Reading the interface of a minibinder for acetate CoA-transferase

The target is acetate CoA-transferase, possibly a single domain of it: MNKVVDIKTAIDKIRSGDSIMLGGFTNFGCPLHLLYELAKRPQVNNLTLISEDLGYGGLPYLQGPGRLFENEQVSKSITSFIGANPDANRLIFEKKLNVELVPQGTLTERIRAGGAGIGGFYTPTGVGTVAEEGKETKMINGKKHILELPLRANVALVKAYKADRQGNAIFKYTAANFNTVMATAADLVILEVEKLVEVGEIEPDQVQLPGIFIDNIVLAEEAIF

The starting binder is a 63-residue miniprotein: MTREEELEVLLALFAKEAIKKGSLTEEEAQEKVDEVQELLDNGDYDDAEDLLARYFRKAVHGN

Predicted structure:
């Protein structure tokens, strides 16, 4: 089956109120073409964004995830790093944005658990910090642990370097982290790629994300930031 | 902006944020900036982006 669609067809599937996993961090490994198409649709709002960070928005040339906050499309974020995003900070102050801050490793494992069907796990990470607030705790082997719950999303927007038409994908460098795990943890997975090849052109032992996780592929040859 | 220009903006942001956070001294940040800038000057944009991403994640995001 050919999973390749134009960008508007893919992004038309996202609805207000959806939860969105966004791959990469800052602008690195981020599916910016998909993100900016979503940003052109400010009527698609009340989104939950699950991402490593909220971007460094407020500057036109550092767009990335920050564009969605500038447009006020996000009402809840589950993230490991708020950073210096003036739009997000304003929205938090105005009580228009709720942020759940999760240590980055914990965020990754919650997503992995969501993709694997694991109901939760106990970890000592985050004990004694804001990450503990409102969470169930248990003493295990004399150490306090936090119960972390899995994360899944309605949609995952992810980026790879190269894919075939079935979605078997290869990632470039350090940007693969969130992109691979997020693709396992959503009901609809839209993959942005820089290069598209025919089925069979990627050696099976080079495939880093099996195409079975991918629903739509959008080819975006032009590099942007 | 060209890809090189955008990476240079992110590189400047990296240095500013790493120093502000206290994860790198000004001298340490400059050494990393020089390393990435050399890759940019040579036209090795994929390698420059990857190296900058690794430094940015570690020094600014704490990973």
């Amino acid at each position: 089956m050919n999973k390749v669609v134009d960008i508007k067809t893919a992004i038309d599937k996202i609805r207000s109120g959806d939860s969105i996993m966004l791959g990469g961090f800052t602008n690195f490994g981020c599916p910016l073409h998909l993100l900016y198409e979503l940003a052109k649709r400010p009527q698609v709002n009340n989104l939950t964004l699950i991402s490593e960070d909220l971007g460094y928005g407020g500057l036109p040339y550092l767009q990335g995830p920050g564009r969605l906050f500038e447009n006020e499309q996000v009402s809840k974020s589950i993230t490991s790093f708020i950073g210096a995003n003036p739009d997000a900070n304003r929205l938090i102050f105005e009580k228009k944005l709720n942020v759940e801050l999760v240590p980055q490793g914990t965020l990754t494992e919650r997503i992995r658990a969501g993709g694997a069907g694991i109901g939760g796990f106990y970890t000592p990470t985050g004990v004694g910090t804001v990450a503990e607030e409102g969470k169930e705790t248990k003493m295990i082997n004399g150490k306090k642990h936090i119960l972390e719950l899995p994360l899944r999303a309605n949609v995952a927007l992810v980026k790879a370097y190269k894919a075939d038409r079935q979605g078997n994908a290869i990632f470039k460098y350090t940007a693969a982290n969130f992109n691979t795990v997020m693709a396992t943890a959503a009901d609809l997975v839209i993959l942005e790629v820089e290069k598209l090849v025919e089925v069979g052109e990627i050696e099976p032992d080079q495939v880093q994300l099996p195409g079975i996780f991918i629903d739509n592929i959008v080819l975006a040859e032009e590099a942007i930031f | 902006m060209t890809r090189e220009e955008e990476l240079e903006v992110l590189l400047a942001l990296f240095a500013k944020e790493a120093i502000k956070k206290g994860s790198l001294t000004e001298e340490e940040a400059q050494e990393k900036v020089d390393e990435v800038q050399e890759l940019l000057d040579n036209g090795d944009y994929d390698d420059a982006e990857d190296l900058l991403a690794r430094y940015f994640r570690k020094a600014v995001h704490g990973n």

The site is mostly loops, with the target's aromatic F25, F28, Y56, Y61, F81, Y173 and F225 alongside its charged E52, D53 and K172. The binder faces it with helices 1 and 3. All structures and outcomes here are computed, and none is measured. Each step makes replacements in the template, the best binder so far, and is compared with it.

What does H61M, in helix 3, do? Predicted affinity is about the same. Histidine hydrogen-bonds to the target's E52 and Y56. Methionine gives up those bonds but still lies against the target's E52, D53 and F81 and adds F25, while the binder's R57 gains a salt bridge to E52. The gains may offset the losses.

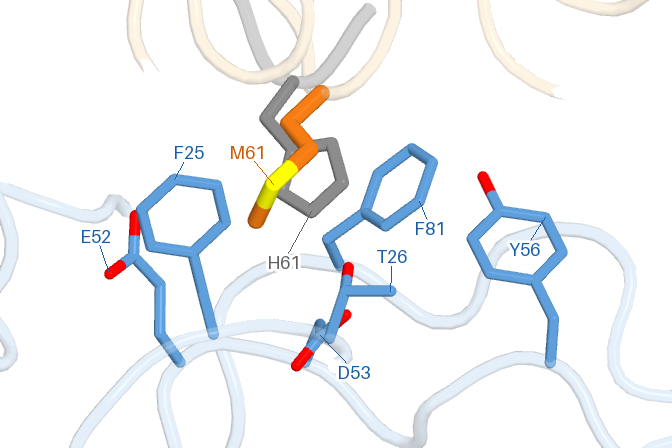
H61M, with the old side chain in gray, the new in orange, and target residues including F25, E52, Y56 and F81 in blue. Dashes in these pictures mark polar contacts in a single prediction; the text counts only contacts that most of the models share.

How does M1P, at the binder's N-terminus, fare? It scores level with the template. Proline keeps methionine's contact with the target's Y61 and also meets F225, to no evident benefit.

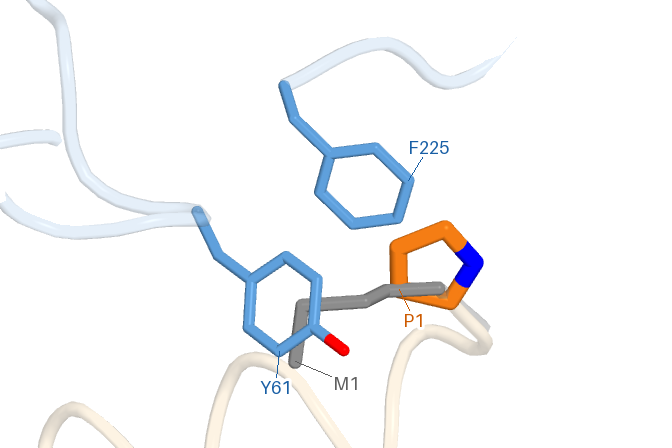
M1P beside the target's Y61 and F225.

What follows from L7A/L13F in helix 1? Predicted binding is weaker. Position 7 has no stable target contact either way. F13 extends from the target's Y56 to L59 and L62, but the binder's V9, E17 and E49 lose their respective contacts with the target's L62, Y56 and F28. The ring may displace its neighbors, though L7A could also contribute.

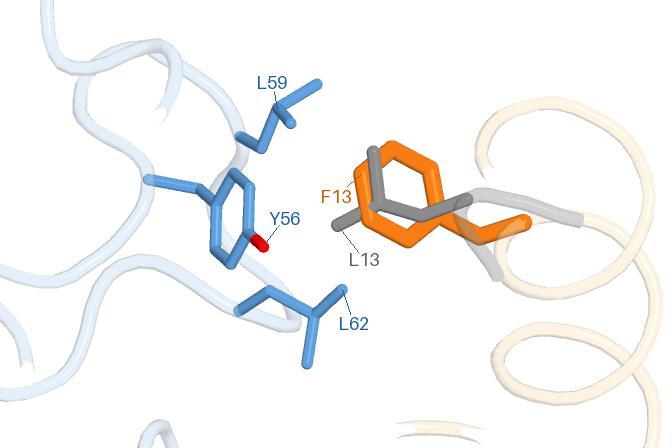
L13F with the target's Y56, L59 and L62.

What about R57A/H61F in helix 3? The pair is predicted to impair binding. A57 still touches the target's F25, as arginine does, while F61 trades histidine's hydrogen bonds for contact with that ring. Either the shorter side chain or the lost bonds could be responsible.

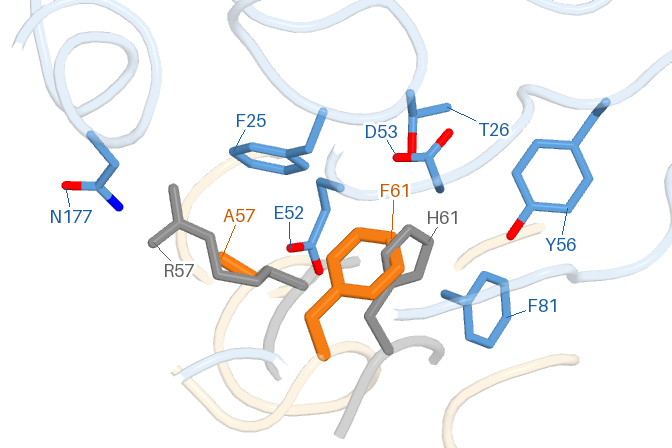
R57A/H61F near the target's F25, E52, Y56 and F81.

And H61F alone? Predicted affinity is essentially unchanged. F61 makes the same contacts as in the previous step, and the binder's R57 forms a salt bridge with the target's E52. This points to R57A as the earlier liability, at least alongside F61, perhaps because alanine cannot reach E52.

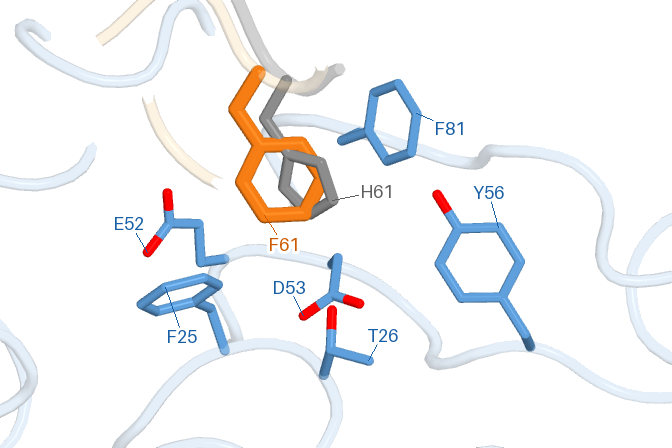
H61F among the target's F25, E52, D53, Y56 and F81.

How does L13F/A53I compare? It scores far below the template. F13 again spreads onto the target's L59 and L62. In helix 3, I53 adds the target's T174 to alanine's partners, F25 and F28, but the binder's F56 loses F28. A branched side chain may wedge the helix away from these rings, although A53I is not tested alone.

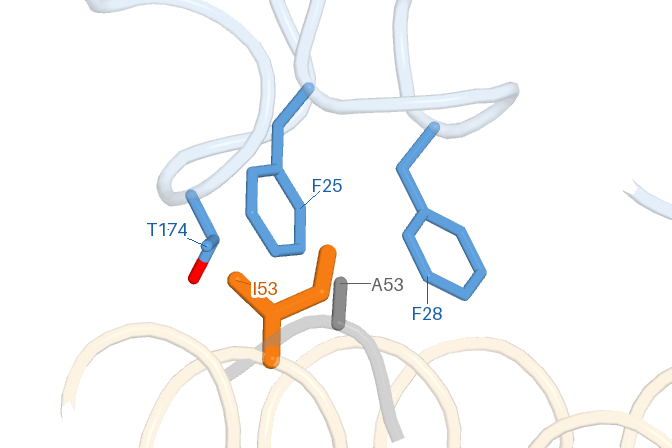
A53I against the target's F25, F28 and T174.

What happens with D46W in helix 3? Predicted binding holds steady. Aspartate's salt bridge to the target's K172 gives way to tryptophan lying against K172 and Y161, and the binder's R3 pairs with the target's E194. The original bridge appears replaceable.

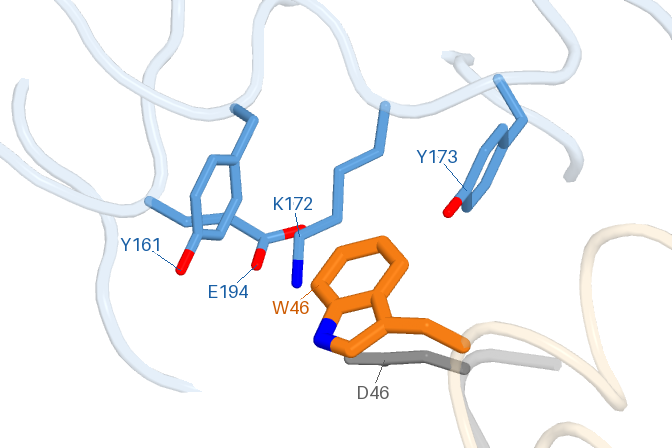
D46W near the target's Y161, K172, Y173 and E194.

What is the effect of E6K/E49D? Predicted affinity decreases sharply. In the template, E6 in helix 1 rests on the target's F225 and E49 in helix 3 on its F28. The variant has no reliable modelled placement, so contacts cannot show whether the charge reversal or the shortening is responsible.

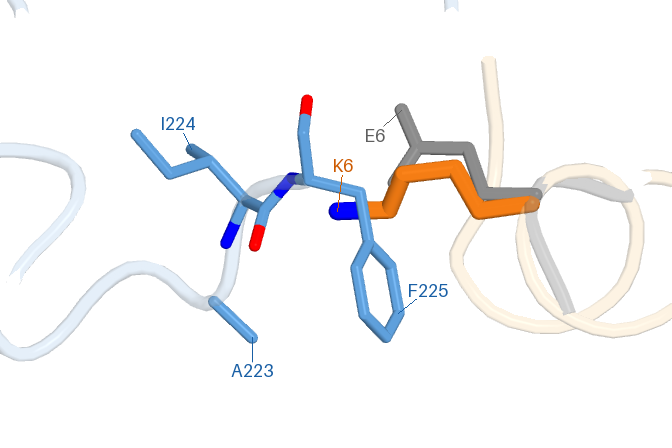
E6K, laid onto the earlier design's pose, near the target's A223, I224 and F225.

Where does V9I, in helix 1, leave the design? It scores about even with the template. Both side chains touch the target's Y61 and L62, so the extra carbon seems tolerated without finding a new partner.

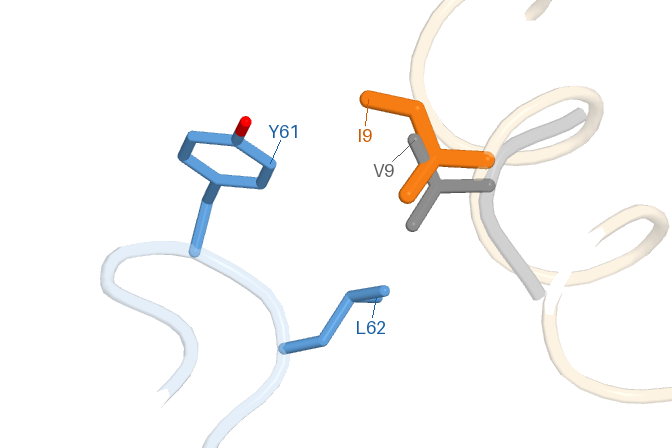
V9I beside the target's Y61 and L62.

What does E17Q/R57L bring? It is predicted to improve binding and becomes the template. Q17 retains glutamate's contact with the target's Y56. L57 keeps arginine's contact with the target's F25 and adds E52 and Q104. A nonpolar side chain may fit this spot more snugly, but removing the charge at 17 could help too.

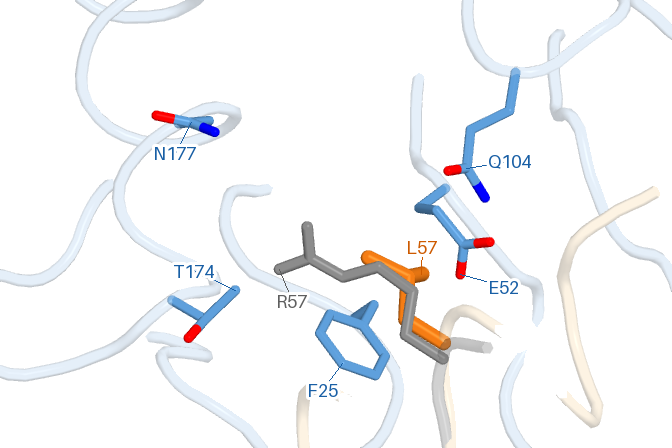
R57L with the target's F25, E52 and Q104.

How does L52Y/L57F, in helix 3, turn out? Predicted binding is much weaker. The template's L52 sits on the target's F28, and its L57 against F25, E52 and Q104. Larger rings may crowd these places, but the variant's placement is too uncertain to confirm this or to separate the replacements.

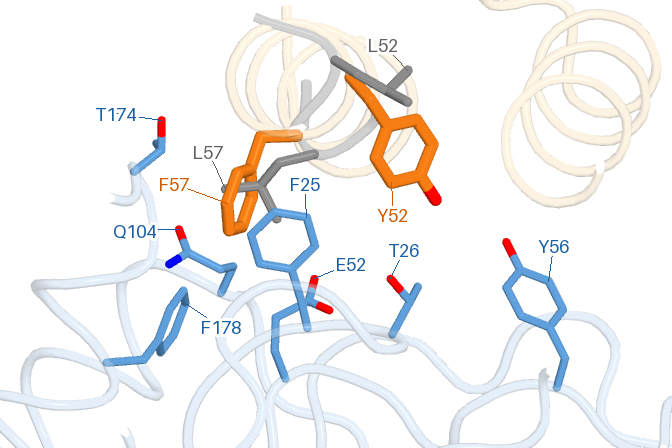
L52Y/L57F near the target's F25, E52, Y56 and Q104.

What does F56N do in the same helix? Predicted affinity falls steeply. Phenylalanine spans the target's F28 and Y56, whereas asparagine reaches only F28. The binder's Q17 also loses its contact with Y56, and H61 its hydrogen bond to it. The large hydrophobic ring probably supports this whole patch.

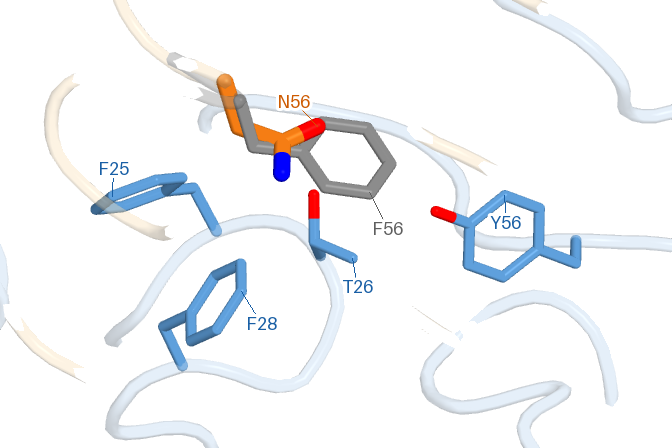
F56N with the target's F28 and Y56.

And F56E/V60A? This scores well below the template, by a large margin, and yields no dependable pose. It puts a charge in place of the ring that meets the target's F28 and Y56, and trims the valine that meets its F81. Losing F56 could suffice, given the previous step, so the role of V60A stays open.

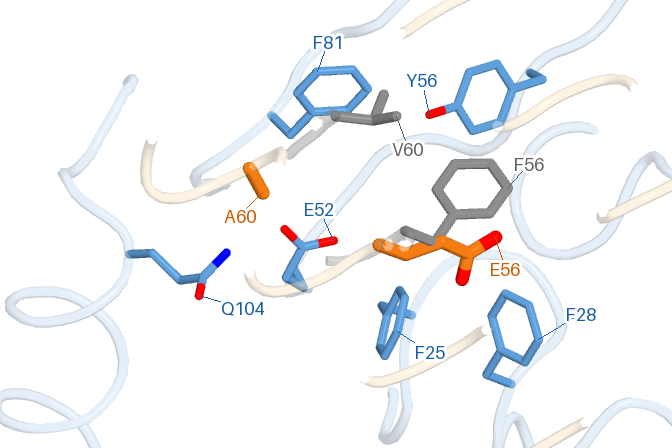
F56E/V60A, laid onto the earlier design's pose, near the target's F28, Y56 and F81.

What comes of L57M? Predicted affinity is higher, and M57 is carried forward. The target partners remain F25, E52 and Q104, so the contacts alone do not explain the gain. Methionine's flexible, unbranched chain may settle among them more easily.

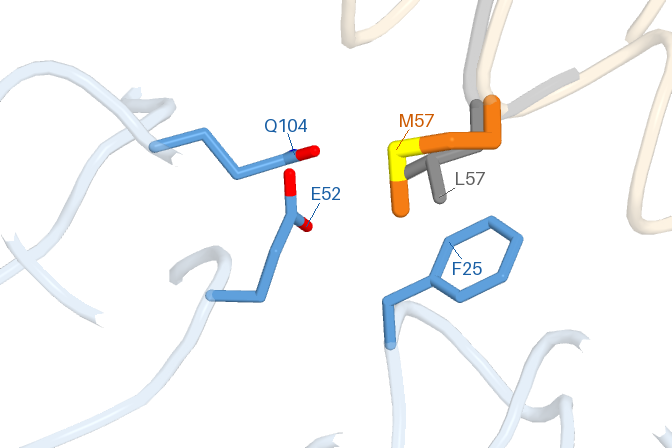
L57M among the target's F25, E52 and Q104.

How does E6Q/D50R fare? Predicted binding is little changed. Q6 stays on the target's F225. In helix 3, R50 loses aspartate's hydrogen bond to the backbone of the target's T174 and only grazes K172. Neither acid seems essential, unless opposing effects cancel.

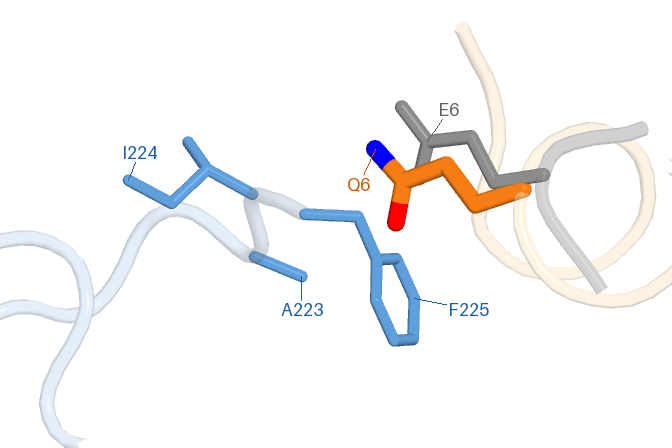
E6Q beside the target's A223, I224 and F225.

What results from M1P/L10M? Predicted affinity increases, and both replacements enter the template. P1 still touches the target's Y61. In helix 1, leucine meets the target's F28 and L62, while M10 meets N27, F28 and F225. The binder's R3, E6 and L7 gain the target's A223, Y61 and F225, respectively. Since M1P alone is neutral on the earlier template, L10M is the likelier cause, perhaps by seating the helix closer to the target's C-terminus.

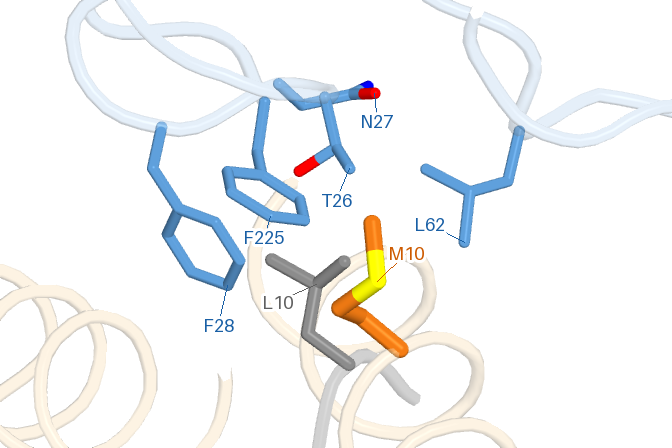
L10M with the target's N27, F28, L62 and F225.

What about M57I/H61F? Predicted affinity is lower. I57 keeps the target's F25 but loses E52 and Q104, and F61 cannot make histidine's hydrogen bonds. The binder's A53 and V60 also come off the target's F25 and F81. Isoleucine, branched near the backbone, may fit poorly, though H61F's earlier neutrality comes with arginine at 57 and may not apply here.

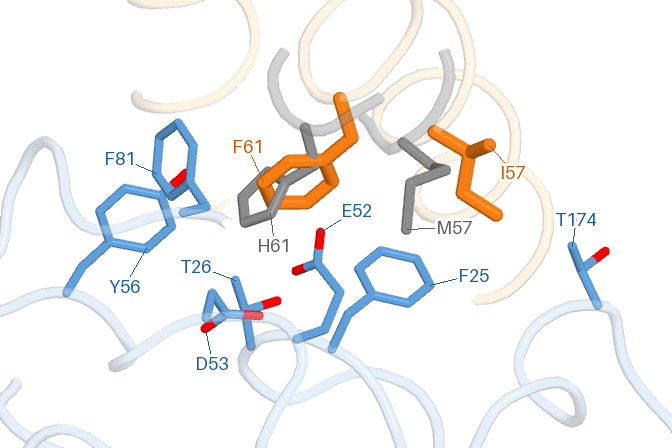
M57I/H61F near the target's F25, T26, E52 and F81.

What does M10L/H61P do? It is predicted to impair binding severely. L10 returns to the target's F28 and L62, and the added contacts of the binder's R3, E6 and L7 vanish. P61 touches only the target's E52, losing F25, D53, Y56, F81 and both hydrogen bonds. Proline may also distort the end of helix 3, and both replacements plausibly contribute.

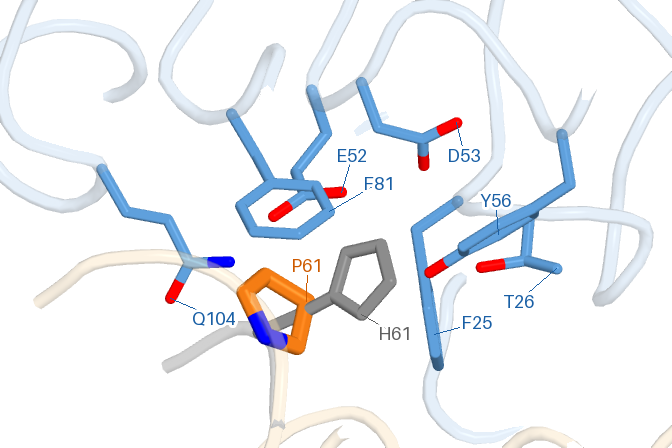
H61P near the target's E52, D53, Y56 and F81.

The best design overall carries M1P/L10M/E17Q/R57M, and its predicted binding is far stronger than the starting binder's, with a confidently modelled interface: PTREEELEVMLALFAKQAIKKGSLTEEEAQEKVDEVQELLDNGDYDDAEDLLARYFMKAVHGN

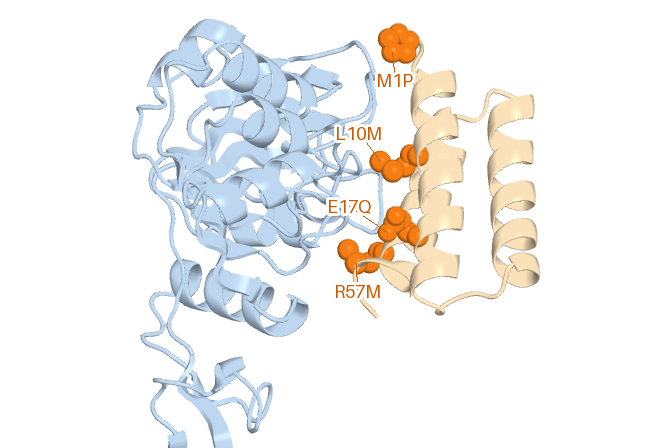
The final complex, with the target in pale blue, the binder in pale orange and the side chains that differ from the start as orange spheres.

For this target, the predictions favor well-fitted hydrophobic side chains against its aromatic loops. The clearest cases are phenylalanine at binder position 56, spanning the target's F28 and Y56, and methionine at 57, against its F25, E52 and Q104. Methionine also appears preferable at 10, by the target's N27, F28 and F225. Evidence from paired replacements supports keeping a small alanine at 53 and leucines at 13 and 52. Histidine at 61 supplies hydrogen bonds, though methionine and phenylalanine are tolerated when 57 is arginine. Positions 1, 9, 46 and 50 appear more forgiving.

The predictions disfavor small or polar replacements for F56 and, less certainly, alanine, isoleucine or phenylalanine at 57, proline at 61, extra bulk at 13, 52 or 53, and the E6K/E49D pair. A larger side chain that reaches more of the target can still lower predicted affinity when its neighbors lose their contacts.